# Binding the RT0821/Lpp0805 family surface protein of Variovorax

The target is an RT0821/Lpp0805 family surface protein from Variovorax, or possibly one domain of it: MLTGSLAGAAPGSVAARAMDDSDRRHAASALEASPDGQASAWRNRETGDSFVFTPTRSFDQRGARCRDFRLEVTVGERPDSIGGSACRQADGAWRISG

The starting antibody Fv, numbered sequentially along its heavy (HC) and light (LC) chains: VH: QVQLLESGAELARPGASVKLSCKASGYTFAGSNIQWVRQRPGQGLEWIGAIRVGLGTTRYSQKFKGKATLTADTSSSTASMQLSSLASEDSAVYYCARETSEDDYWGQGTSVTVSS VL: DIQMTQSPSSLSASLGGKVTITCKANQDIINLLAWYQHKPGKGPRLLIYYSSTLQSGISSRFSGSGSGRDYSFSISNLEPEDAATYYCLQDLKGTYTFGGGTKLEIK

Backbone model:
């Protein structure tokens, strides 16, 4: 599960507010398993919104596995893109850091 | 159970407009995504567009921009599609559909016939 | 809009056999491809989404595979009720595109 707010990473972005829990689970799976630079895409079947999620850089911070990422969301016909970072927590969740 | 009930067959003249409706029941209509698809006689399926109920955001196939206008009314649980400037190539069966994480729900189709 | 090329446009096959249908996109669609079955007088029925994920309630005789631009759909152990037209659908961006369809006849 990807937790935390993308609004802090990219204030005012529509992309930051589009994700529901299903979308956040997809993003966490990509953070856990996808290589840097490999896009993962999904469509939320409930909302019709489309997502492309790409981990971009992997690093450690204070013993935690962390990754930078790029998220592209299409709501209606309007694409939006944001960048962010997340770190893996002790319980296995990924938390957005900025 | 989830149902999408489409309006009855339409007969129209070239240049006219028609409004097709799709009444939803058995689930929470607000916030859902409703798609529209058509099939011309002897042809394949064509995706027309979709609407997110409540927000009103729409998506259209490039082919149907200016032809189709999608709306939704949460108080009546009805999605609608207006087809304008009808021509003979718009004669088709029109479907509304809803996707969920669990299943796909389709109306029975509405026949539109455009003849002079 | 992303273009989809589906082949073949029609095919005939025998009961108990296997068929394979393909779709090619004009750009990478990152596994966002669905397969639908359509029979006269009924609405289309979703069989497979995300390239290879079987929809709940759909027989495992149906399968899908592929990546990038190239995707395949197969039906094994063909049954009479499999006679239908089959479509791929790409849903990567905010606008979706059906392939041209494949009419399957069972001999």

All structures and binding effects here are computed predictions, not experimental measurements.

## Loops facing target residues 41 to 49

HC Arg52 rests against target Thr47 and forms a salt bridge with Asp49, while the HC Thr100 backbone hydrogen-bonds to target Arg45. What do HC Arg52Tyr and Thr100Ser do together?

Result: The mutant ranks far worse, so the starting design remains the parent, the best design so far. No reliable binding pose emerges. Losing the positive charge near target Asp49 is a plausible cause, though this pair alone cannot establish it.

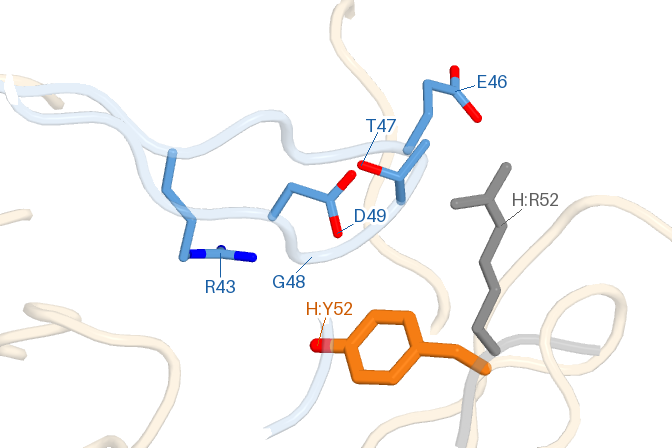
HC Arg52Tyr, with the old side chain gray, the new one orange, and target residues including Thr47 and Asp49 blue. Throughout, dashed lines are the polar contacts of just the one model drawn; the description keeps to bonds found in a majority of the models.

LC Tyr50 only grazes target Ala41. How does LC Tyr50Glu fare?

Result: It is predicted to boost binding and becomes the parent. Glu50 lies loosely beside target His26, Trp42 and Arg43, while HC Glu99 stops packing against target Arg45. An acid may suit these histidine and arginine neighbors, although such light contacts explain little.

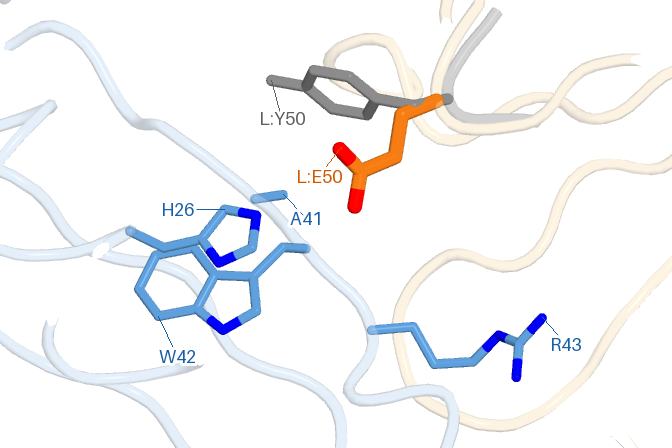
LC Tyr50Glu with target His26, Ala41, Trp42 and Arg43.

LC Leu32 lies against target Ala41 and Trp42, and HC Thr100 has its backbone bond to target Arg45. What follows from LC Leu32Phe with HC Thr100Asn?

Result: The pair ranks far worse than the parent and cannot be placed confidently on the target. A rigid ring may crowd target Ala41 and Trp42, but either substitution could be responsible.

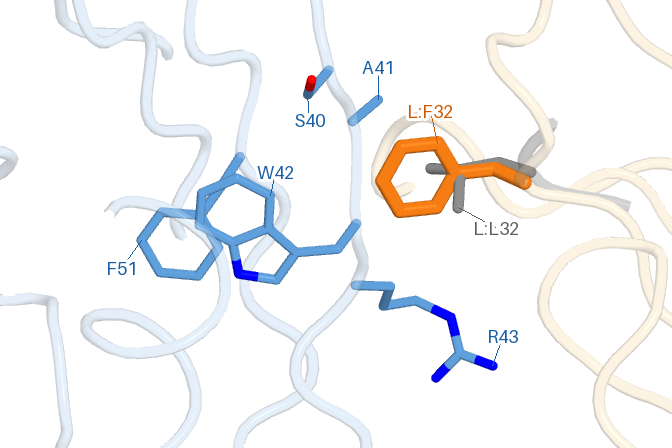
LC Leu32Phe, overlaid on the parent's pose, near target Ala41, Trp42 and Phe51.

What does HC Thr100Ser do alone, given the threonine's backbone bond to target Arg45?

Result: Predicted binding is essentially unchanged, and the parent stays. Serine keeps the bond, and HC Ser101 now packs against target Glu46. The threonine methyl group seems dispensable, which points to HC Arg52Tyr as the likelier problem in the first mutant.

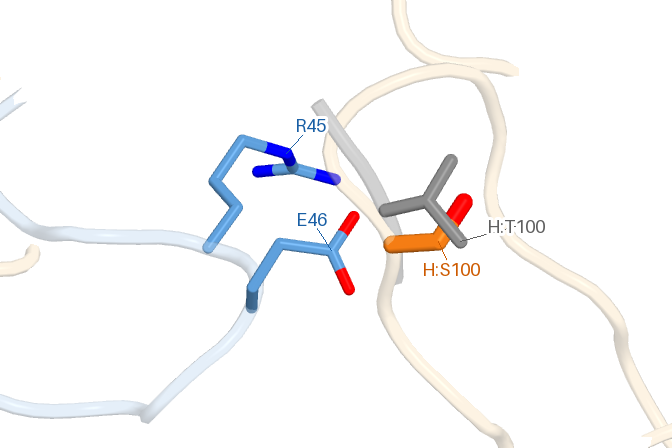
HC Thr100Ser beside target Arg45 and Glu46.

The HC Asp103 backbone also hydrogen-bonds to target Arg45. What happens when HC Asp103Pro accompanies LC Leu32Ile, at the contact with target Ala41 and Trp42?

Result: The substitutions are predicted to destabilize the complex greatly, leaving no dependable pose, and are dropped. Proline restricts the backbone and lacks an amide hydrogen, while isoleucine branches closer to the backbone than leucine. Either could disturb the fit.

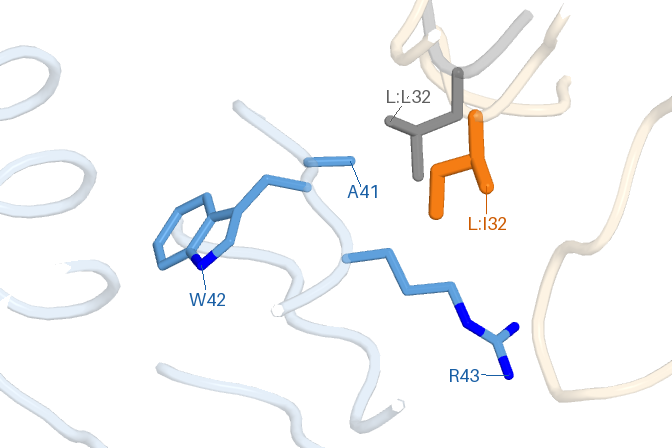
LC Leu32Ile with target Ala41, Trp42 and Arg43.

## The light-chain loops and the surroundings of target Arg43

LC Lys93 forms a salt bridge with target Glu72. What is the effect of LC Lys93Arg?

Result: The mutant ranks level with the parent and is not kept. Arginine preserves the bridge and adds packing against Glu72, suggesting that either positive side chain serves here.

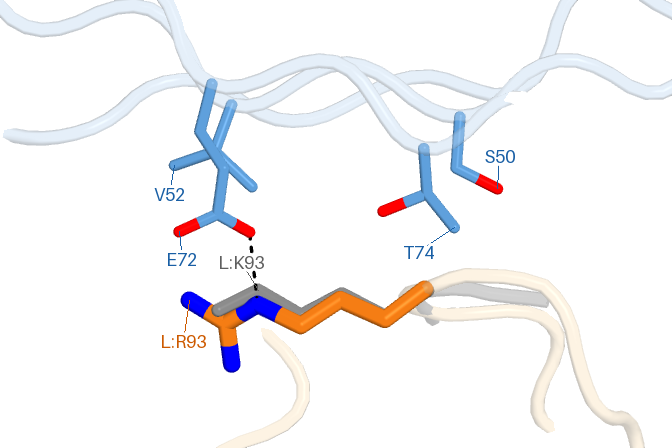
LC Lys93Arg among target Ser50, Val52, Glu72 and Thr74.

LC Ile30 covers target Ala39, Ser40 and Ala41, next to LC Leu32 on Ala41 and Trp42. How do LC Ile30Leu and Leu32Tyr compare with the parent?

Result: They are predicted to diminish binding sharply and are discarded. The pose is too uncertain to read contacts from. An aromatic residue at LC 32 is again suspect, though it is not tested alone.

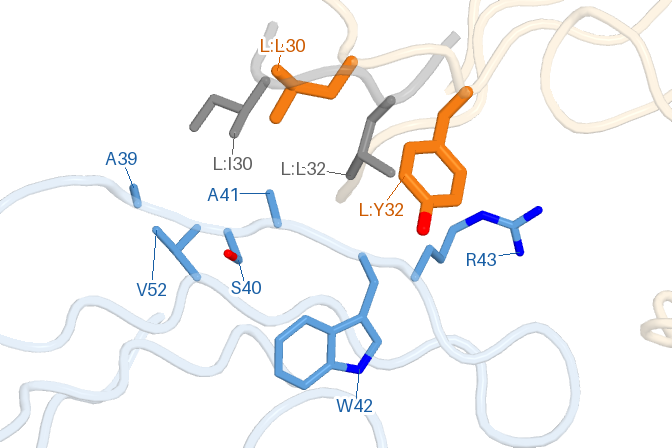
LC Ile30Leu and Leu32Tyr along target Ala39, Ser40, Ala41 and Trp42.

HC Glu99 forms salt bridges with target Arg43 and Arg45. What does HC Glu99Thr do?

Result: It ranks worse, so glutamate stays. Threonine packs against target Arg45 and hydrogen-bonds to its backbone. Target Arg43 gains backbone bonds from LC Asp91 and Lys93, but loses its bridge to LC Asp91 and now sits near the like charge of HC Arg59. The new hydrogen bonds apparently cannot replace the lost charge pairing.

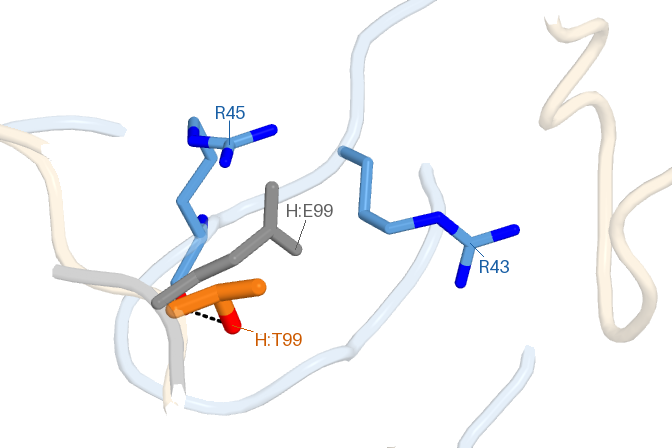
HC Glu99Thr with target Arg43 and Arg45.

LC Tyr96 leans on target Arg43 and hydrogen-bonds to it, while LC Lys93 pairs with target Glu72. What comes of LC Lys93Asn plus Tyr96Trp?

Result: This combination is predicted to destabilize the complex and is set aside. Asn93 merely brushes target Ser50, Val52 and Thr74, and Trp96 contacts Arg43 without the hydrogen bond. The missing salt bridge, the bulkier ring or both may account for the decline.

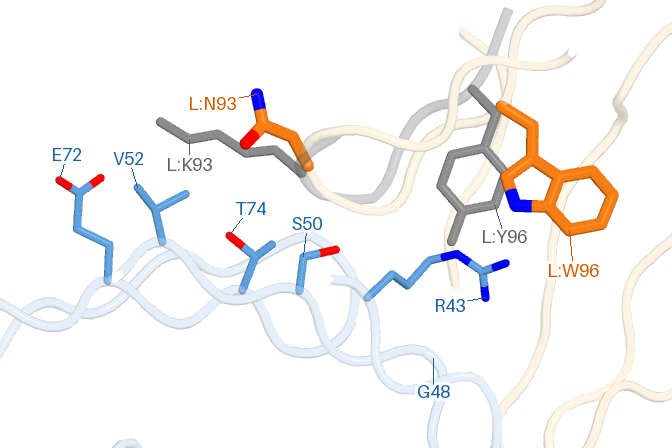
LC Lys93Asn and Tyr96Trp near target Arg43, Ser50, Val52 and Glu72.

LC Ile30 and Leu32 together span target Ala39 through Trp42. How does a mutant with LC Ile30Leu and Leu32Val rank?

Result: It ranks better, and both substitutions enter the parent. Each new side chain rests on target Ala41. LC Glu50 gains a hydrogen bond to target His26, as does the LC Leu92 backbone to target Ser50. The earlier Ile30Leu and Leu32Tyr mutant differs only at LC 32, so valine is clearly preferred to tyrosine there, perhaps because a compact side chain lets neighboring loops settle closer.

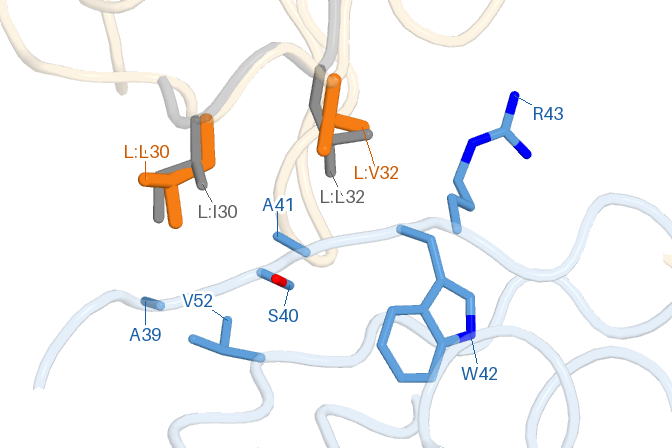
LC Ile30Leu and Leu32Val along target Ala39, Ser40, Ala41 and Trp42.

LC Glu50 now hydrogen-bonds to target His26, and LC Tyr96 to target Arg43. What happens with LC Glu50Tyr and Tyr96Phe?

Result: Predicted binding diminishes, and the parent stands. Both bonds disappear: Tyr50 only skims target Ala41, though Phe96 still lies against Arg43. The backbone bond to target Ser50 shifts from LC Leu92 to Gly94. Undoing the earlier gain at LC 50 probably contributes, but the share of Phe96 is unknown.

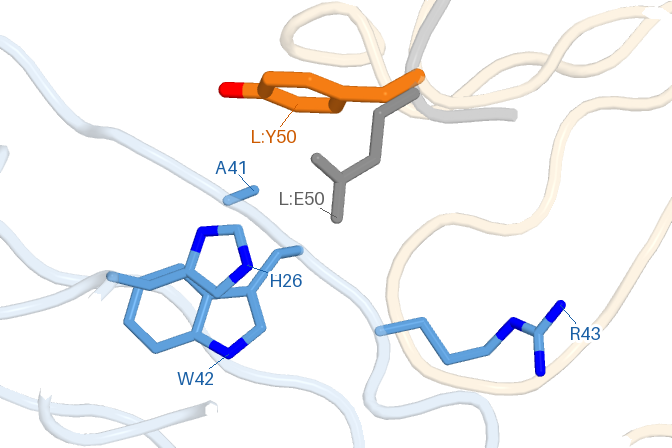
LC Glu50Tyr with target His26, Ala41, Trp42 and Arg43.

In this parent, HC Thr100 makes only glancing contact with target Arg45 and Glu46. What does HC Thr100Ser do in this setting?

Result: The ranking hardly moves, and threonine is retained. Serine touches the same residues just as lightly, which may explain the indifference. Backbone bonding to target Ser50 passes from LC Leu92 to Lys93 and Gly94.

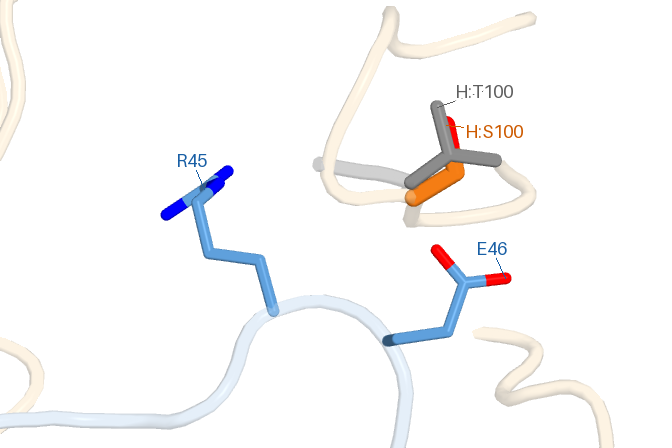
HC Thr100Ser next to target Arg45 and Glu46.

LC Lys93 still bridges to target Glu72, and LC Tyr96 packs and hydrogen-bonds with target Arg43. What about LC Lys93Arg with Tyr96Val?

Result: The pair is predicted to stabilize the complex and is carried forward. Arg93 keeps the bridge and reaches target Val52, while Val96 has no persistent target contact. LC Gly94 takes over the bond to target Ser50 from Leu92, and HC Arg59 lies close to target Arg43. Because Lys93Arg alone is neutral in an earlier parent, the smaller residue at LC 96 or the combination may be what helps. The contacts do not settle this.

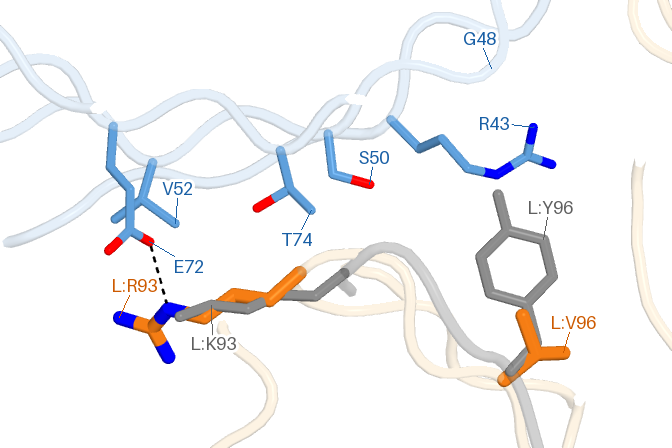
LC Lys93Arg and Tyr96Val near target Arg43, Ser50, Val52 and Glu72.

## The heavy-chain loops and LC Asp91

HC Arg59 rests on target Gly76 and Glu77, near the positive Arg43, and the HC Ser101 backbone bonds to target Glu46. What do HC Arg59Glu and Ser101Lys bring?

Result: Predicted binding stays about the same, and neither is adopted. Glu59 keeps the packing and bridges to target Arg43, but HC Glu99 and LC Asp91 lose their bridges to it. Lys101 scarcely reaches target Ser22 and Glu46, while LC Val32 and Leu46 gain packing against target Trp42 and Arg45, respectively. Arg43 seems to exchange partners without net benefit.

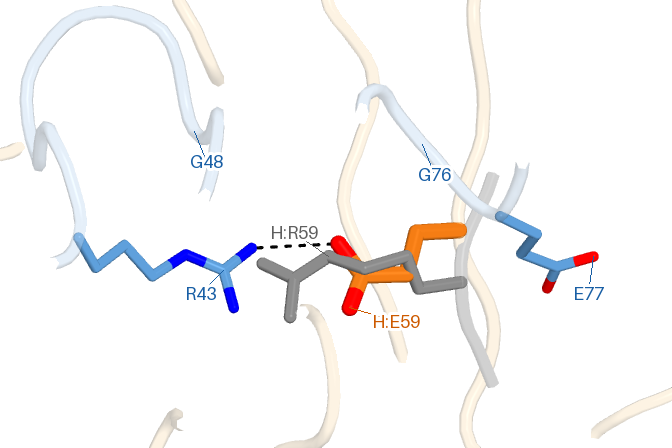
HC Arg59Glu with target Arg43, Gly48, Gly76 and Glu77.

HC Thr58 is at the fringe of target Gly76 and Glu77, and HC Arg98 forms a salt bridge with target Glu46. How do HC Thr58His and Arg98Asn fare?

Result: The mutant ranks alongside the parent, which is kept. His58 remains peripheral, and Asn98 makes no lasting contact. HC Thr57 and Glu99 lose packing against target Val75 and Arg45, respectively. New hydrogen bonds from HC Asn33 to the target backbone at Glu46 and Thr47 may offset the losses.

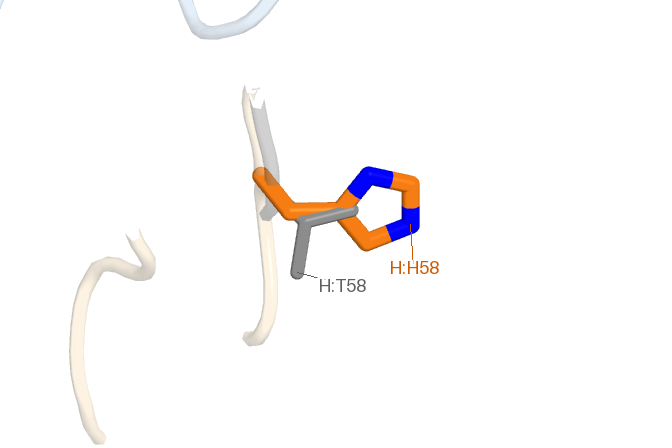
HC Thr58His, with no target residue near enough to be drawn.

LC Asp91 packs against target Arg43 and pairs with its charge, while HC Thr100 lightly touches target Arg45 and Glu46. What follows from LC Asp91Leu with HC Thr100Asp?

Result: The complex is predicted to be about as stable as before, so the parent is unchanged. Leu91 retains only the packing. Asp100 makes a backbone bond to target Arg45 and rests against Glu46. HC Arg52 trades its bond to the target Thr47 backbone for a bridge to Asp49, and HC Arg59, now clear of target Arg43, bonds to the Gly76 backbone. These adjustments may compensate for the lost bridge.

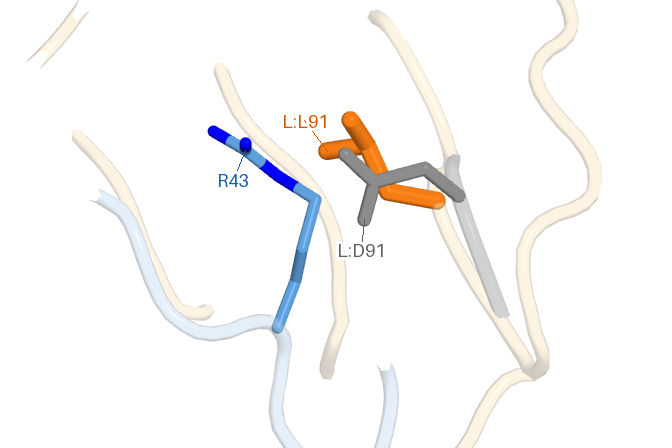
LC Asp91Leu beside target Arg43.

HC Asn33 sits against target Gly48. What happens when HC Asn33Ser is combined with LC Asp91Thr, at the salt bridge to target Arg43?

Result: There is no clear change in rank, and neither substitution is kept. Ser33 only grazes target Glu46 and Thr47, and Thr91 packs against Arg43 without a bridge. HC Arg52 loses its bond to the target Thr47 backbone. In possible compensation, LC Val32 reaches target Trp42, and HC Arg59 again leaves target Arg43 and bonds to the Gly76 backbone.

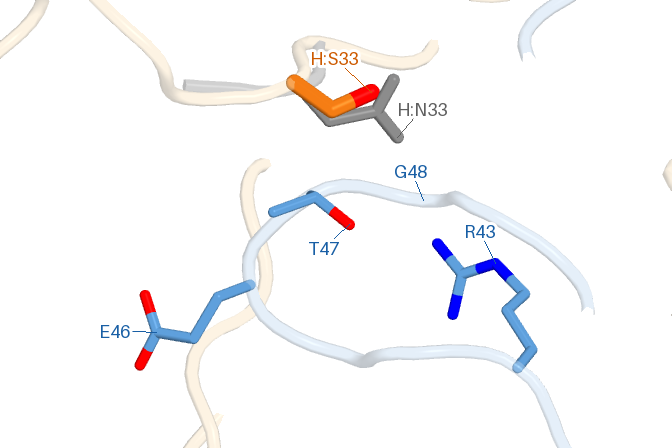
HC Asn33Ser with target Arg43, Glu46, Thr47 and Gly48.

## The whole interface

The best design carries LC Ile30Leu, Leu32Val, Tyr50Glu, Lys93Arg and Tyr96Val, with the heavy chain unchanged. It ranks far better than the start, and its interface is predicted with confidence.

Its sequence: VH: QVQLLESGAELARPGASVKLSCKASGYTFAGSNIQWVRQRPGQGLEWIGAIRVGLGTTRYSQKFKGKATLTADTSSSTASMQLSSLASEDSAVYYCARETSEDDYWGQGTSVTVSS VL: DIQMTQSPSSLSASLGGKVTITCKANQDILNVLAWYQHKPGKGPRLLIYESSTLQSGISSRFSGSGSGRDYSFSISNLEPEDAATYYCLQDLRGTVTFGGGTKLEIK

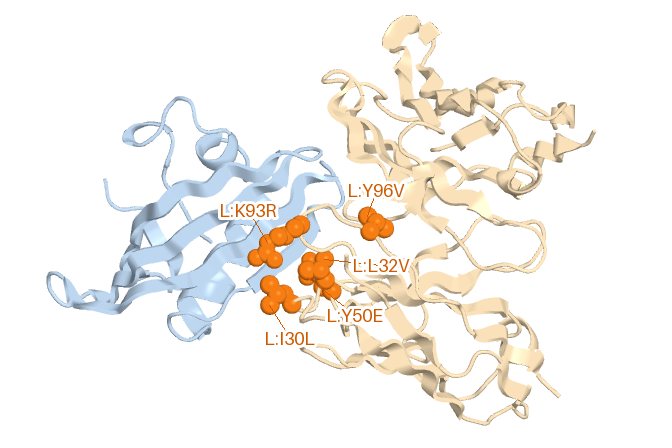
The final complex, with the target pale blue, the binder pale orange and side chains that differ from the start as orange spheres.

The predictions favor a binder that matches selected charges on this target. The clearest case is glutamate at HC 99, facing target Arg43 and Arg45. They also favor glutamate at LC 50 near target His26, and a positive side chain at LC 93 for target Glu72. Arginine at HC 52, against target Thr47, is probably worth preserving. HC Tyr60 and Lys65 hold target Glu77, and LC Tyr36 and Tyr49 meet target Arg45, but these positions are untested.

Among nonpolar residues, the predictions favor leucine at LC 30 with compact valine at LC 32 over target Ala41, and valine at LC 96 alongside LC Arg93. HC 100 accepts serine, and the salt bridges of HC Arg98 and LC Asp91 appear replaceable when other contacts adjust. The main thing to avoid is losing the acid at HC 99. On the less certain evidence of paired substitutions, the predictions also disfavor aromatic rings at LC 32, tyrosine at HC 52 and proline at HC 103.